The target is a bacterial toxin: MKTIVWDNEKNLKLKAERGVSFEDVLFHIMRGDILDLLGHPGKKHKHQQLMVVRINDYAYLVPFVETENEILLKTIIPSRKATKNYLSEDE

The starting binder is a nanobody, numbered sequentially along its chain: QLQLVESGGGLVQAGGSMRLSCAASGSIINYIMGWHRQAPGKQRELVAAIQDDVTSYDDSVKGRFTISRDNTKNTVYLQMNSLKVEDTAVYYCARLEFGRDVPWYWGQGTQVTVSS

Predicted starting complex, target first:
Amino acid sequence: MKTIVWDNEKNLKLKAERGVSFEDVLFHIMRGDILDLLGHPGKKHKHQQLMVVRINDYAYLVPFVETENEILLKTIIPSRKATKNYLSEDE
Amino acid sequence: QLQLVESGGGLVQAGGSMRLSCAASGSIINYIMGWHRQAPGKQRELVAAIQDDVTSYDDSVKGRFTISRDNTKNTVYLQMNSLKVEDTAVYYCARLEFGRDVPWYWGQGTQVTVSS
């Protein structure tokens, strides 16, 4: 029903600068590695939501915009804080 | 209710090839479709995923496995080449609809056994 999409130039930049891609996000969504889905209140992008995704034992923040037909992924942000909060083995 | 039916599994010698099919009772257009596998005593692991023309693979199968789809038949395929004994598992087809409460849909699985 809704297609996951992204900007190709942003994807190339993410690959070059951060070593991650939106294809990695798609794979880990399907792998069951969505750790949380959060709203993005109080910013000028109030329609924007936030996905927390596990990739290679690290947590990434993936802001996205949902329309009627699409899930537009905006960027991929490595997060030390989310890694501690979601992936601590001490539970 | 969506049903996913896997077929094409069986016994094959190492180095051989096999093609799995997953027939869906509904549309697969715009969904993330995938193949997972589970070997005895191991966790289920994703092997390959596809959304439209975008594909992604687990490192253990890159260059050997190819996921594809035929939207007119609502069918997803997994072409497996250069099979290894380590590829022995039950292979499951899955469909994901992205969203906060999107349910996972799973097939019943098809056994793939690779003998040396």

All structures and binding outcomes here are predictions from computer models of the complex, not measurements.

Q: Gly34, in the binder's CDR1, only grazes the target's Met30. What does G34A do to binding?

A: Predicted binding becomes much weaker, and the variant has no reliable binding pose. Alanine adds just a methyl group, so space here is probably very tight. The starting design remains the reference, the best design so far.

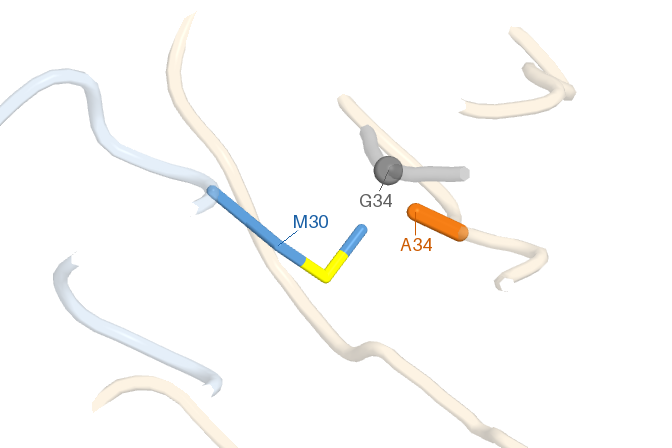
G34A is shown near target Met30, with the old side chain gray, the new one orange and target residues blue. In every panel, a dashed line is a polar contact in that particular model; the description keeps to bonds found in a majority of the models.

Q: Asp52, in the binder's CDR2, lightly brushes the target's Thr3. Is the D52N variant going to bind worse?

A: No, it is predicted to bind better, and D52N joins the reference. Asn52 makes the same marginal contact, so the contacts don't explain the gain. Removing a negative charge while keeping the shape may help.

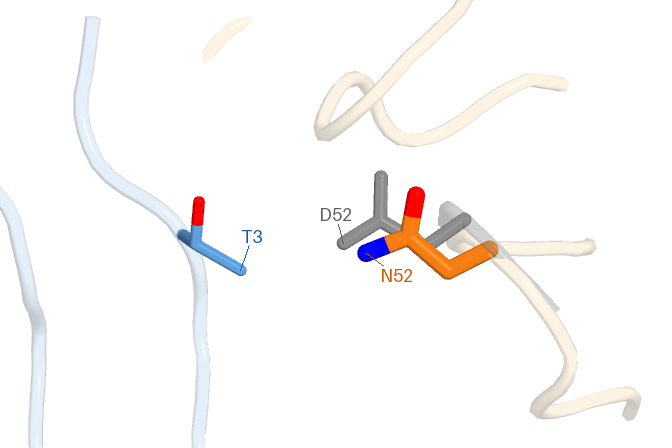
The D52N edit is shown with target Thr3.

Q: In the binder's CDR2, Ala49 rests against target Met30 and Val54 against target Trp6. What is the net effect of A49D/V54L?

A: A large predicted loss, so neither edit is kept. The variant finds no convincing pose. A charged aspartate beside hydrophobic Met30 of the target is a plausible cause, but this pair alone cannot apportion the blame.

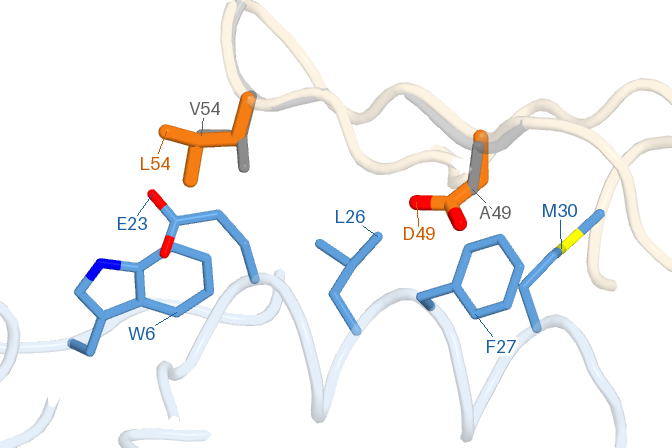
A49D/V54L is laid onto the earlier design's pose, with target Trp6, Glu23, Leu26, Phe27 and Met30.

Q: Asn30, in the binder's CDR1, lies against the target's Met1 and Thr3. Does N30G make the binder less sticky?

A: No, it is predicted to be stickier, and N30G is carried forward. Gly30 hydrogen-bonds to target Thr3 through its backbone, and the binder's Gln51 picks up contact with the same threonine. Glycine's flexibility may let the loop present its main chain at a better angle.

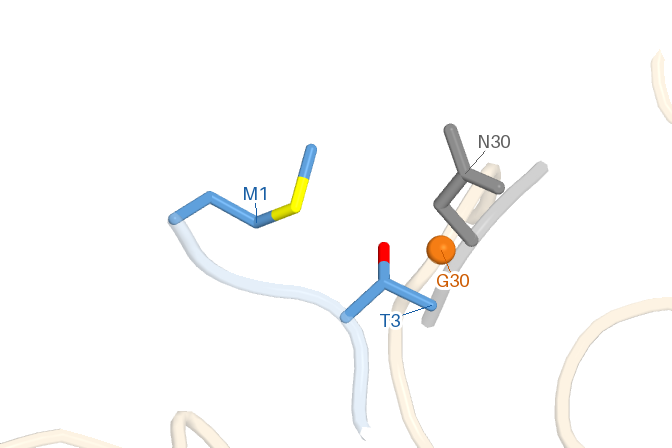
The N30G edit is shown with target Met1 and Thr3.

Q: Asp58, in the binder's CDR2, hardly reaches the target's Phe27. Does the D58K variant bind more tightly than the reference?

A: No, it is expected to bind about as tightly, and the reference keeps Asp58. Lysine is just as peripheral, which probably explains why even reversing the charge matters so little.

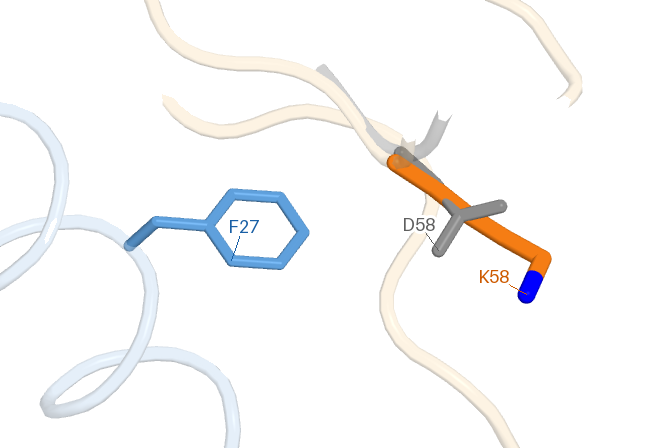
The D58K edit is shown with target Phe27.

Q: Gln51, in the binder's CDR2, contacts the target's Thr3, Ile4 and Leu26 and hydrogen-bonds to the Ile4 backbone. How does Q51V change affinity?

A: Predicted affinity drops sharply, so Gln51 stays. Valine retains only the Leu26 contact, and its side chain cannot hydrogen-bond. Binder Ile29 now meets target Met1, and binder Ile32 meets target Ile4, but binder Gly30 loses its bond to target Thr3 and binder His36 its packing against target Met30. Glutamine seems to help position its neighbours.

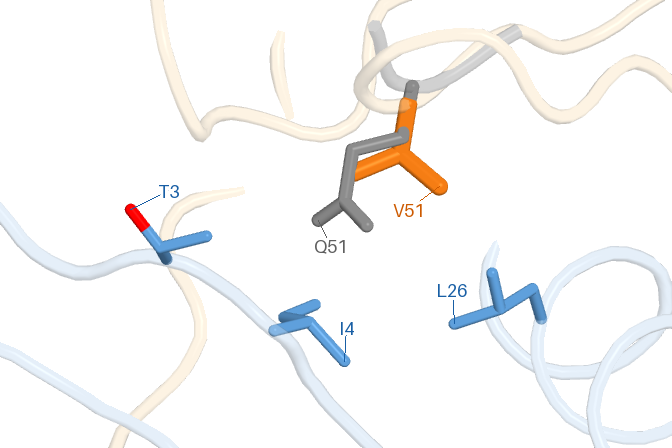
The Q51V edit is shown with target Thr3, Ile4 and Leu26.

Q: Binder Gly34 skims target Met30, while binder Val54 leans on target Trp6. What consequence does G34D/V54A have for binding?

A: Modelled binding becomes far weaker, and both edits are dropped. No dependable pose emerges. Since even alanine is poorly tolerated at binder position 34, aspartate probably crowds it too, though trimming Val54 may also contribute.

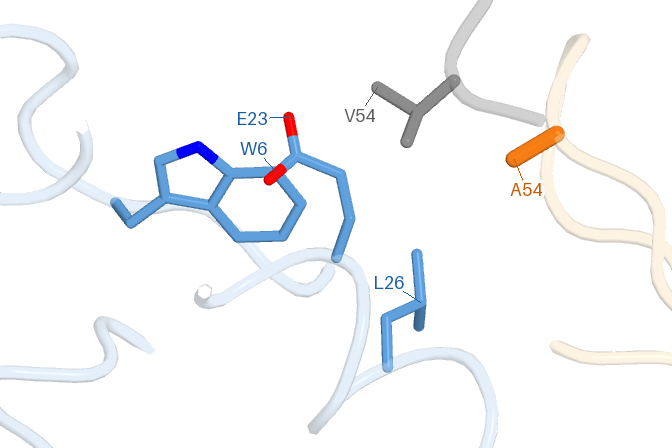
The V54A edit is shown with target Trp6, Glu23 and Leu26.

Q: Binder Gln51 touches target Thr3, Ile4 and Leu26, and Ser56, also in CDR2, sits against target Phe27. Will the Q51Y/S56A variant bind worse?

A: Yes, far worse by prediction, and the reference stands. Tyr51 keeps the bond to the target's Ile4 backbone and the Ile4 and Leu26 contacts, but leaves Thr3. Ala56 still meets target Phe27, and binder Val54 gains target Leu26. However, binder Gly30 loses its bond to target Thr3, and binder Phe98 parts from target Ile34. The bulky ring may shift the binder, though the two edits are not separated here.

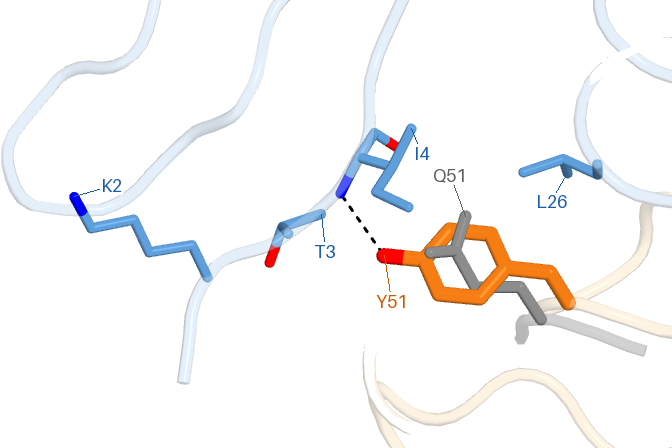
The Q51Y edit is shown with target Lys2, Thr3, Ile4 and Leu26.

Q: Ala94, at the start of the binder's CDR3, makes glancing contact with target Met30. What is the net effect of A94F?

A: A large net loss in computed binding, so Ala94 stays. The variant cannot be placed on the target with confidence. A phenyl ring probably overfills the space around the target's methionine.

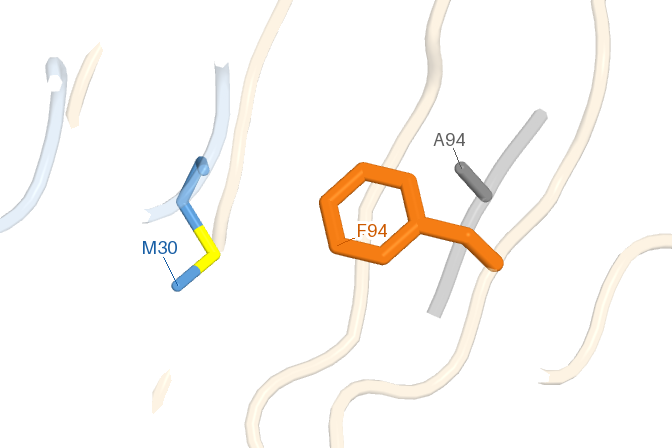
The A94F edit is shown with target Met30.

Q: Binder Gly34 lies just within reach of target Met30. With G34F, does the binder become less sticky?

A: Yes, it is predicted to be much less sticky, with no trustworthy pose, and the edit is discarded. Small, charged and aromatic replacements have all appeared in poor variants, suggesting that this position has no room for a side chain.

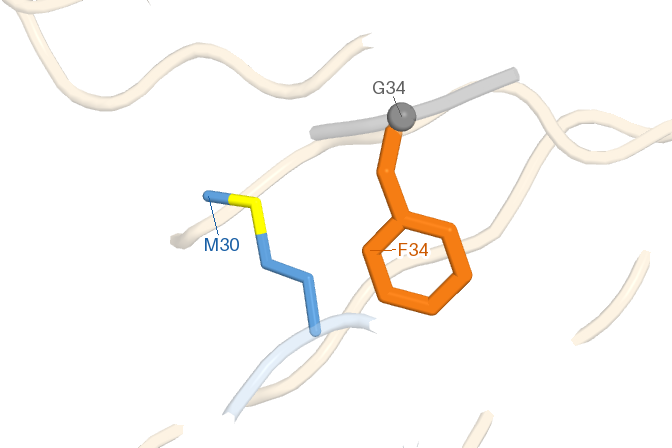
The G34F edit is shown with target Met30.

Q: Binder Gln51 bonds to the target's Ile4 backbone and lies against its Thr3, Ile4 and Leu26. Does Q51Y alone give tighter binding than the reference?

A: No, predicted binding is much looser, and glutamine is retained. Tyr51 again keeps the bond and the contacts with target Ile4 and Leu26, but not Thr3. Binder Gly30 and Phe98 again lose target Thr3 and Ile34, respectively. Tyrosine thus does this damage without S56A, which suggests that glutamine's slim shape matters along with its hydrogen bond.

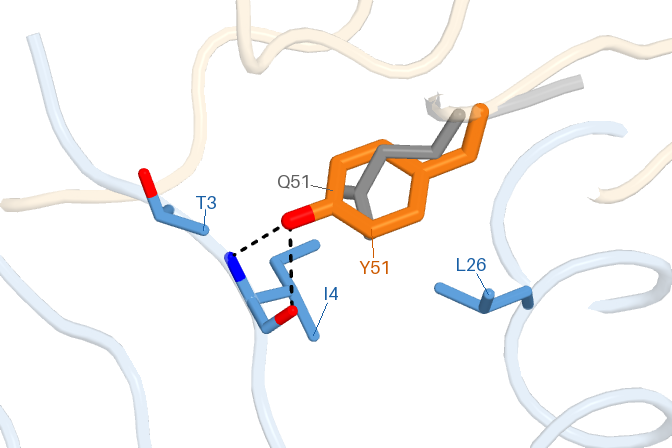
The Q51Y edit is shown with target Thr3, Ile4 and Leu26.

Q: Arg100, in the binder's CDR3, touches target Leu37 in the starting design but has no lasting target contact in the reference. How does R100T change affinity?

A: Predicted affinity is about unchanged, and the edit is not adopted. Threonine finds no consistent partner either, so this side chain probably contributes little.

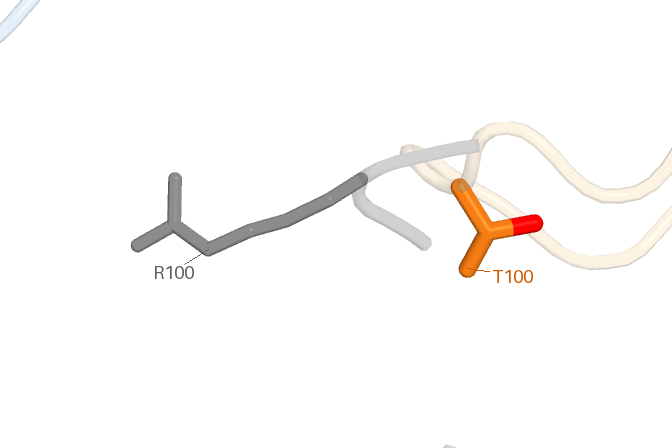
R100T is shown with the old binder laid onto the new pose and no target residue close enough to draw.

Q: Binder Ser56 nestles against target Phe27. What does S56Y do to binding?

A: Computed binding becomes much weaker, so serine stays. Two aromatic rings can stack well, but this variant settles into no clear pose. The gap beside the target's Phe27 is probably too narrow for tyrosine.

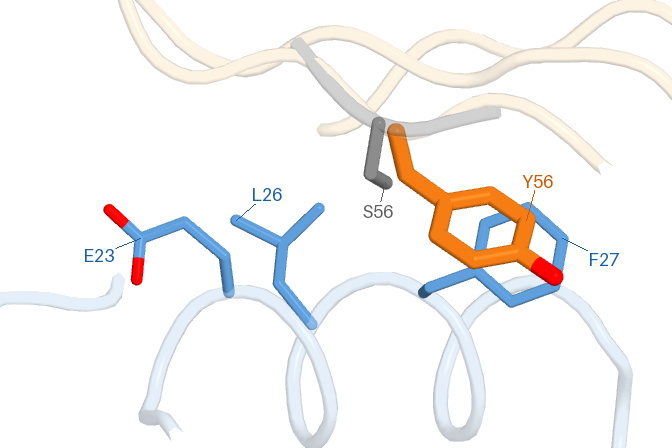
S56Y is laid onto the earlier design's pose, with target Glu23, Leu26 and Phe27.

Q: Ile32, in the binder's CDR1, presses on target Leu26 and Met30, while Arg95, in CDR3, only brushes that methionine. Is the I32L/R95Y variant going to bind worse?

A: No, it is predicted to bind better, and both edits enter the reference. Leu32 contacts target Ile29 and Met30, while Tyr95 stays marginal. Binder Trp104 gains a hydrogen bond to the target's Met30 backbone and contact with its Gly32, and binder Val54 reaches target Leu26. In exchange, binder Gln51 leaves target Leu26 and binder Phe98 leaves target Ile4. The binder may sit better around the target's helix, but neither edit can be credited alone.

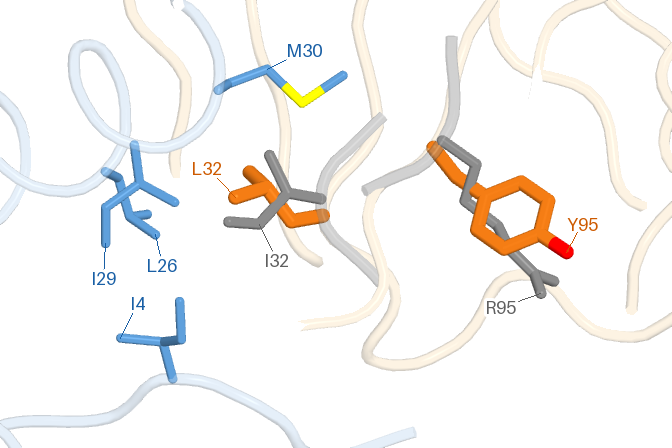
I32L/R95Y is shown with target Ile4, Leu26, Ile29 and Met30.

Q: Binder Leu32 fits against target Ile29 and Met30, and binder Ala94 grazes the latter. What is the net effect of L32F/A94S?

A: A heavy predicted loss, with no credible pose, leaving the reference as it is. Phenylalanine may be too bulky, or serine too polar for these hydrophobic surroundings, and the pair cannot tell us which.

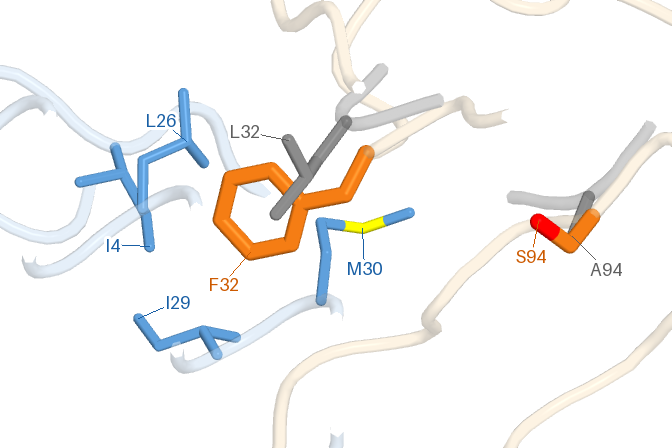
L32F/A94S is shown with target Ile4, Leu26, Ile29 and Met30.

Q: Binder Val54 contacts both Trp6 and Leu26 of the target. Does V54L make the binder less sticky?

A: Yes, much less sticky by prediction, so valine stays. Leu54 holds on to target Trp6 but loses Leu26, and binder Trp104 loses its bond to the target's Met30 backbone. The longer side chain may nudge the surfaces out of register, and it could also have contributed to the A49D/V54L result.

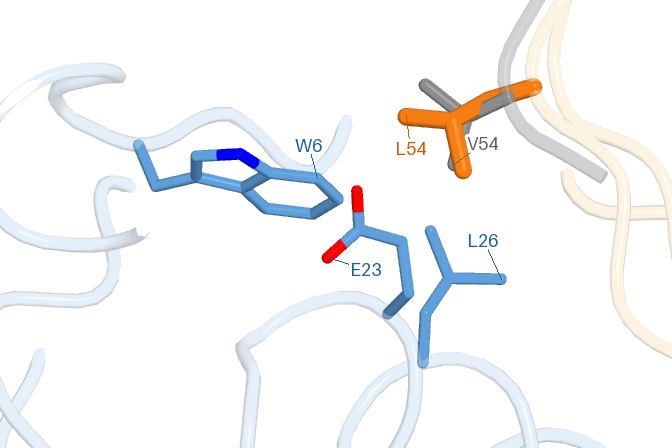
The V54L edit is shown with target Trp6, Glu23 and Leu26.

The best design overall carries N30G/I32L/D52N/R95Y, has a confidently modelled interface and is predicted to bind far better than the start: QLQLVESGGGLVQAGGSMRLSCAASGSIIGYLMGWHRQAPGKQRELVAAIQNDVTSYDDSVKGRFTISRDNTKNTVYLQMNSLKVEDTAVYYCAYLEFGRDVPWYWGQGTQVTVSS

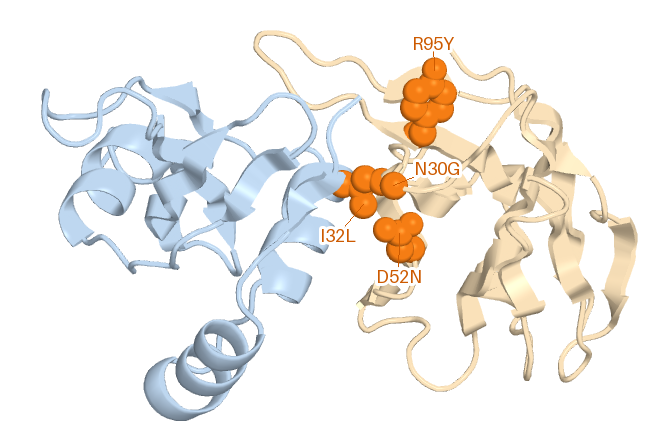
The whole final complex shows the target in pale blue and the binder in pale orange, with side chains that differ from the start as orange spheres.

For this target, the predictions favor a close, mostly hydrophobic fit around its helical Met30. The binder's Leu32, His36, Leu46, Ala49, Leu96 and Trp104 surround that residue, with His36 and Trp104 also hydrogen-bonding to its backbone. Binder Tyr31 covers target Met1, and binder Phe98 lays its ring on the target's Ile34, Leu37, Met51, Phe64 and Ile71, though no variant tests either position.

Along the target's first strand, the predictions favor a flexible glycine at binder position 30, bonding to target Thr3, and a slender, polar glutamine at 51, bonding to target Ile4. They also prefer neutral asparagine at binder position 52, compact valine at 54, and Leu32 together with Tyr95.

What they mostly disfavor is added bulk: keep glycine at binder position 34 and small side chains at 56 and 94, and probably avoid a charge at 49 or a ring at 32. The charge changes tried at binder positions 58 and 100 make little predicted difference.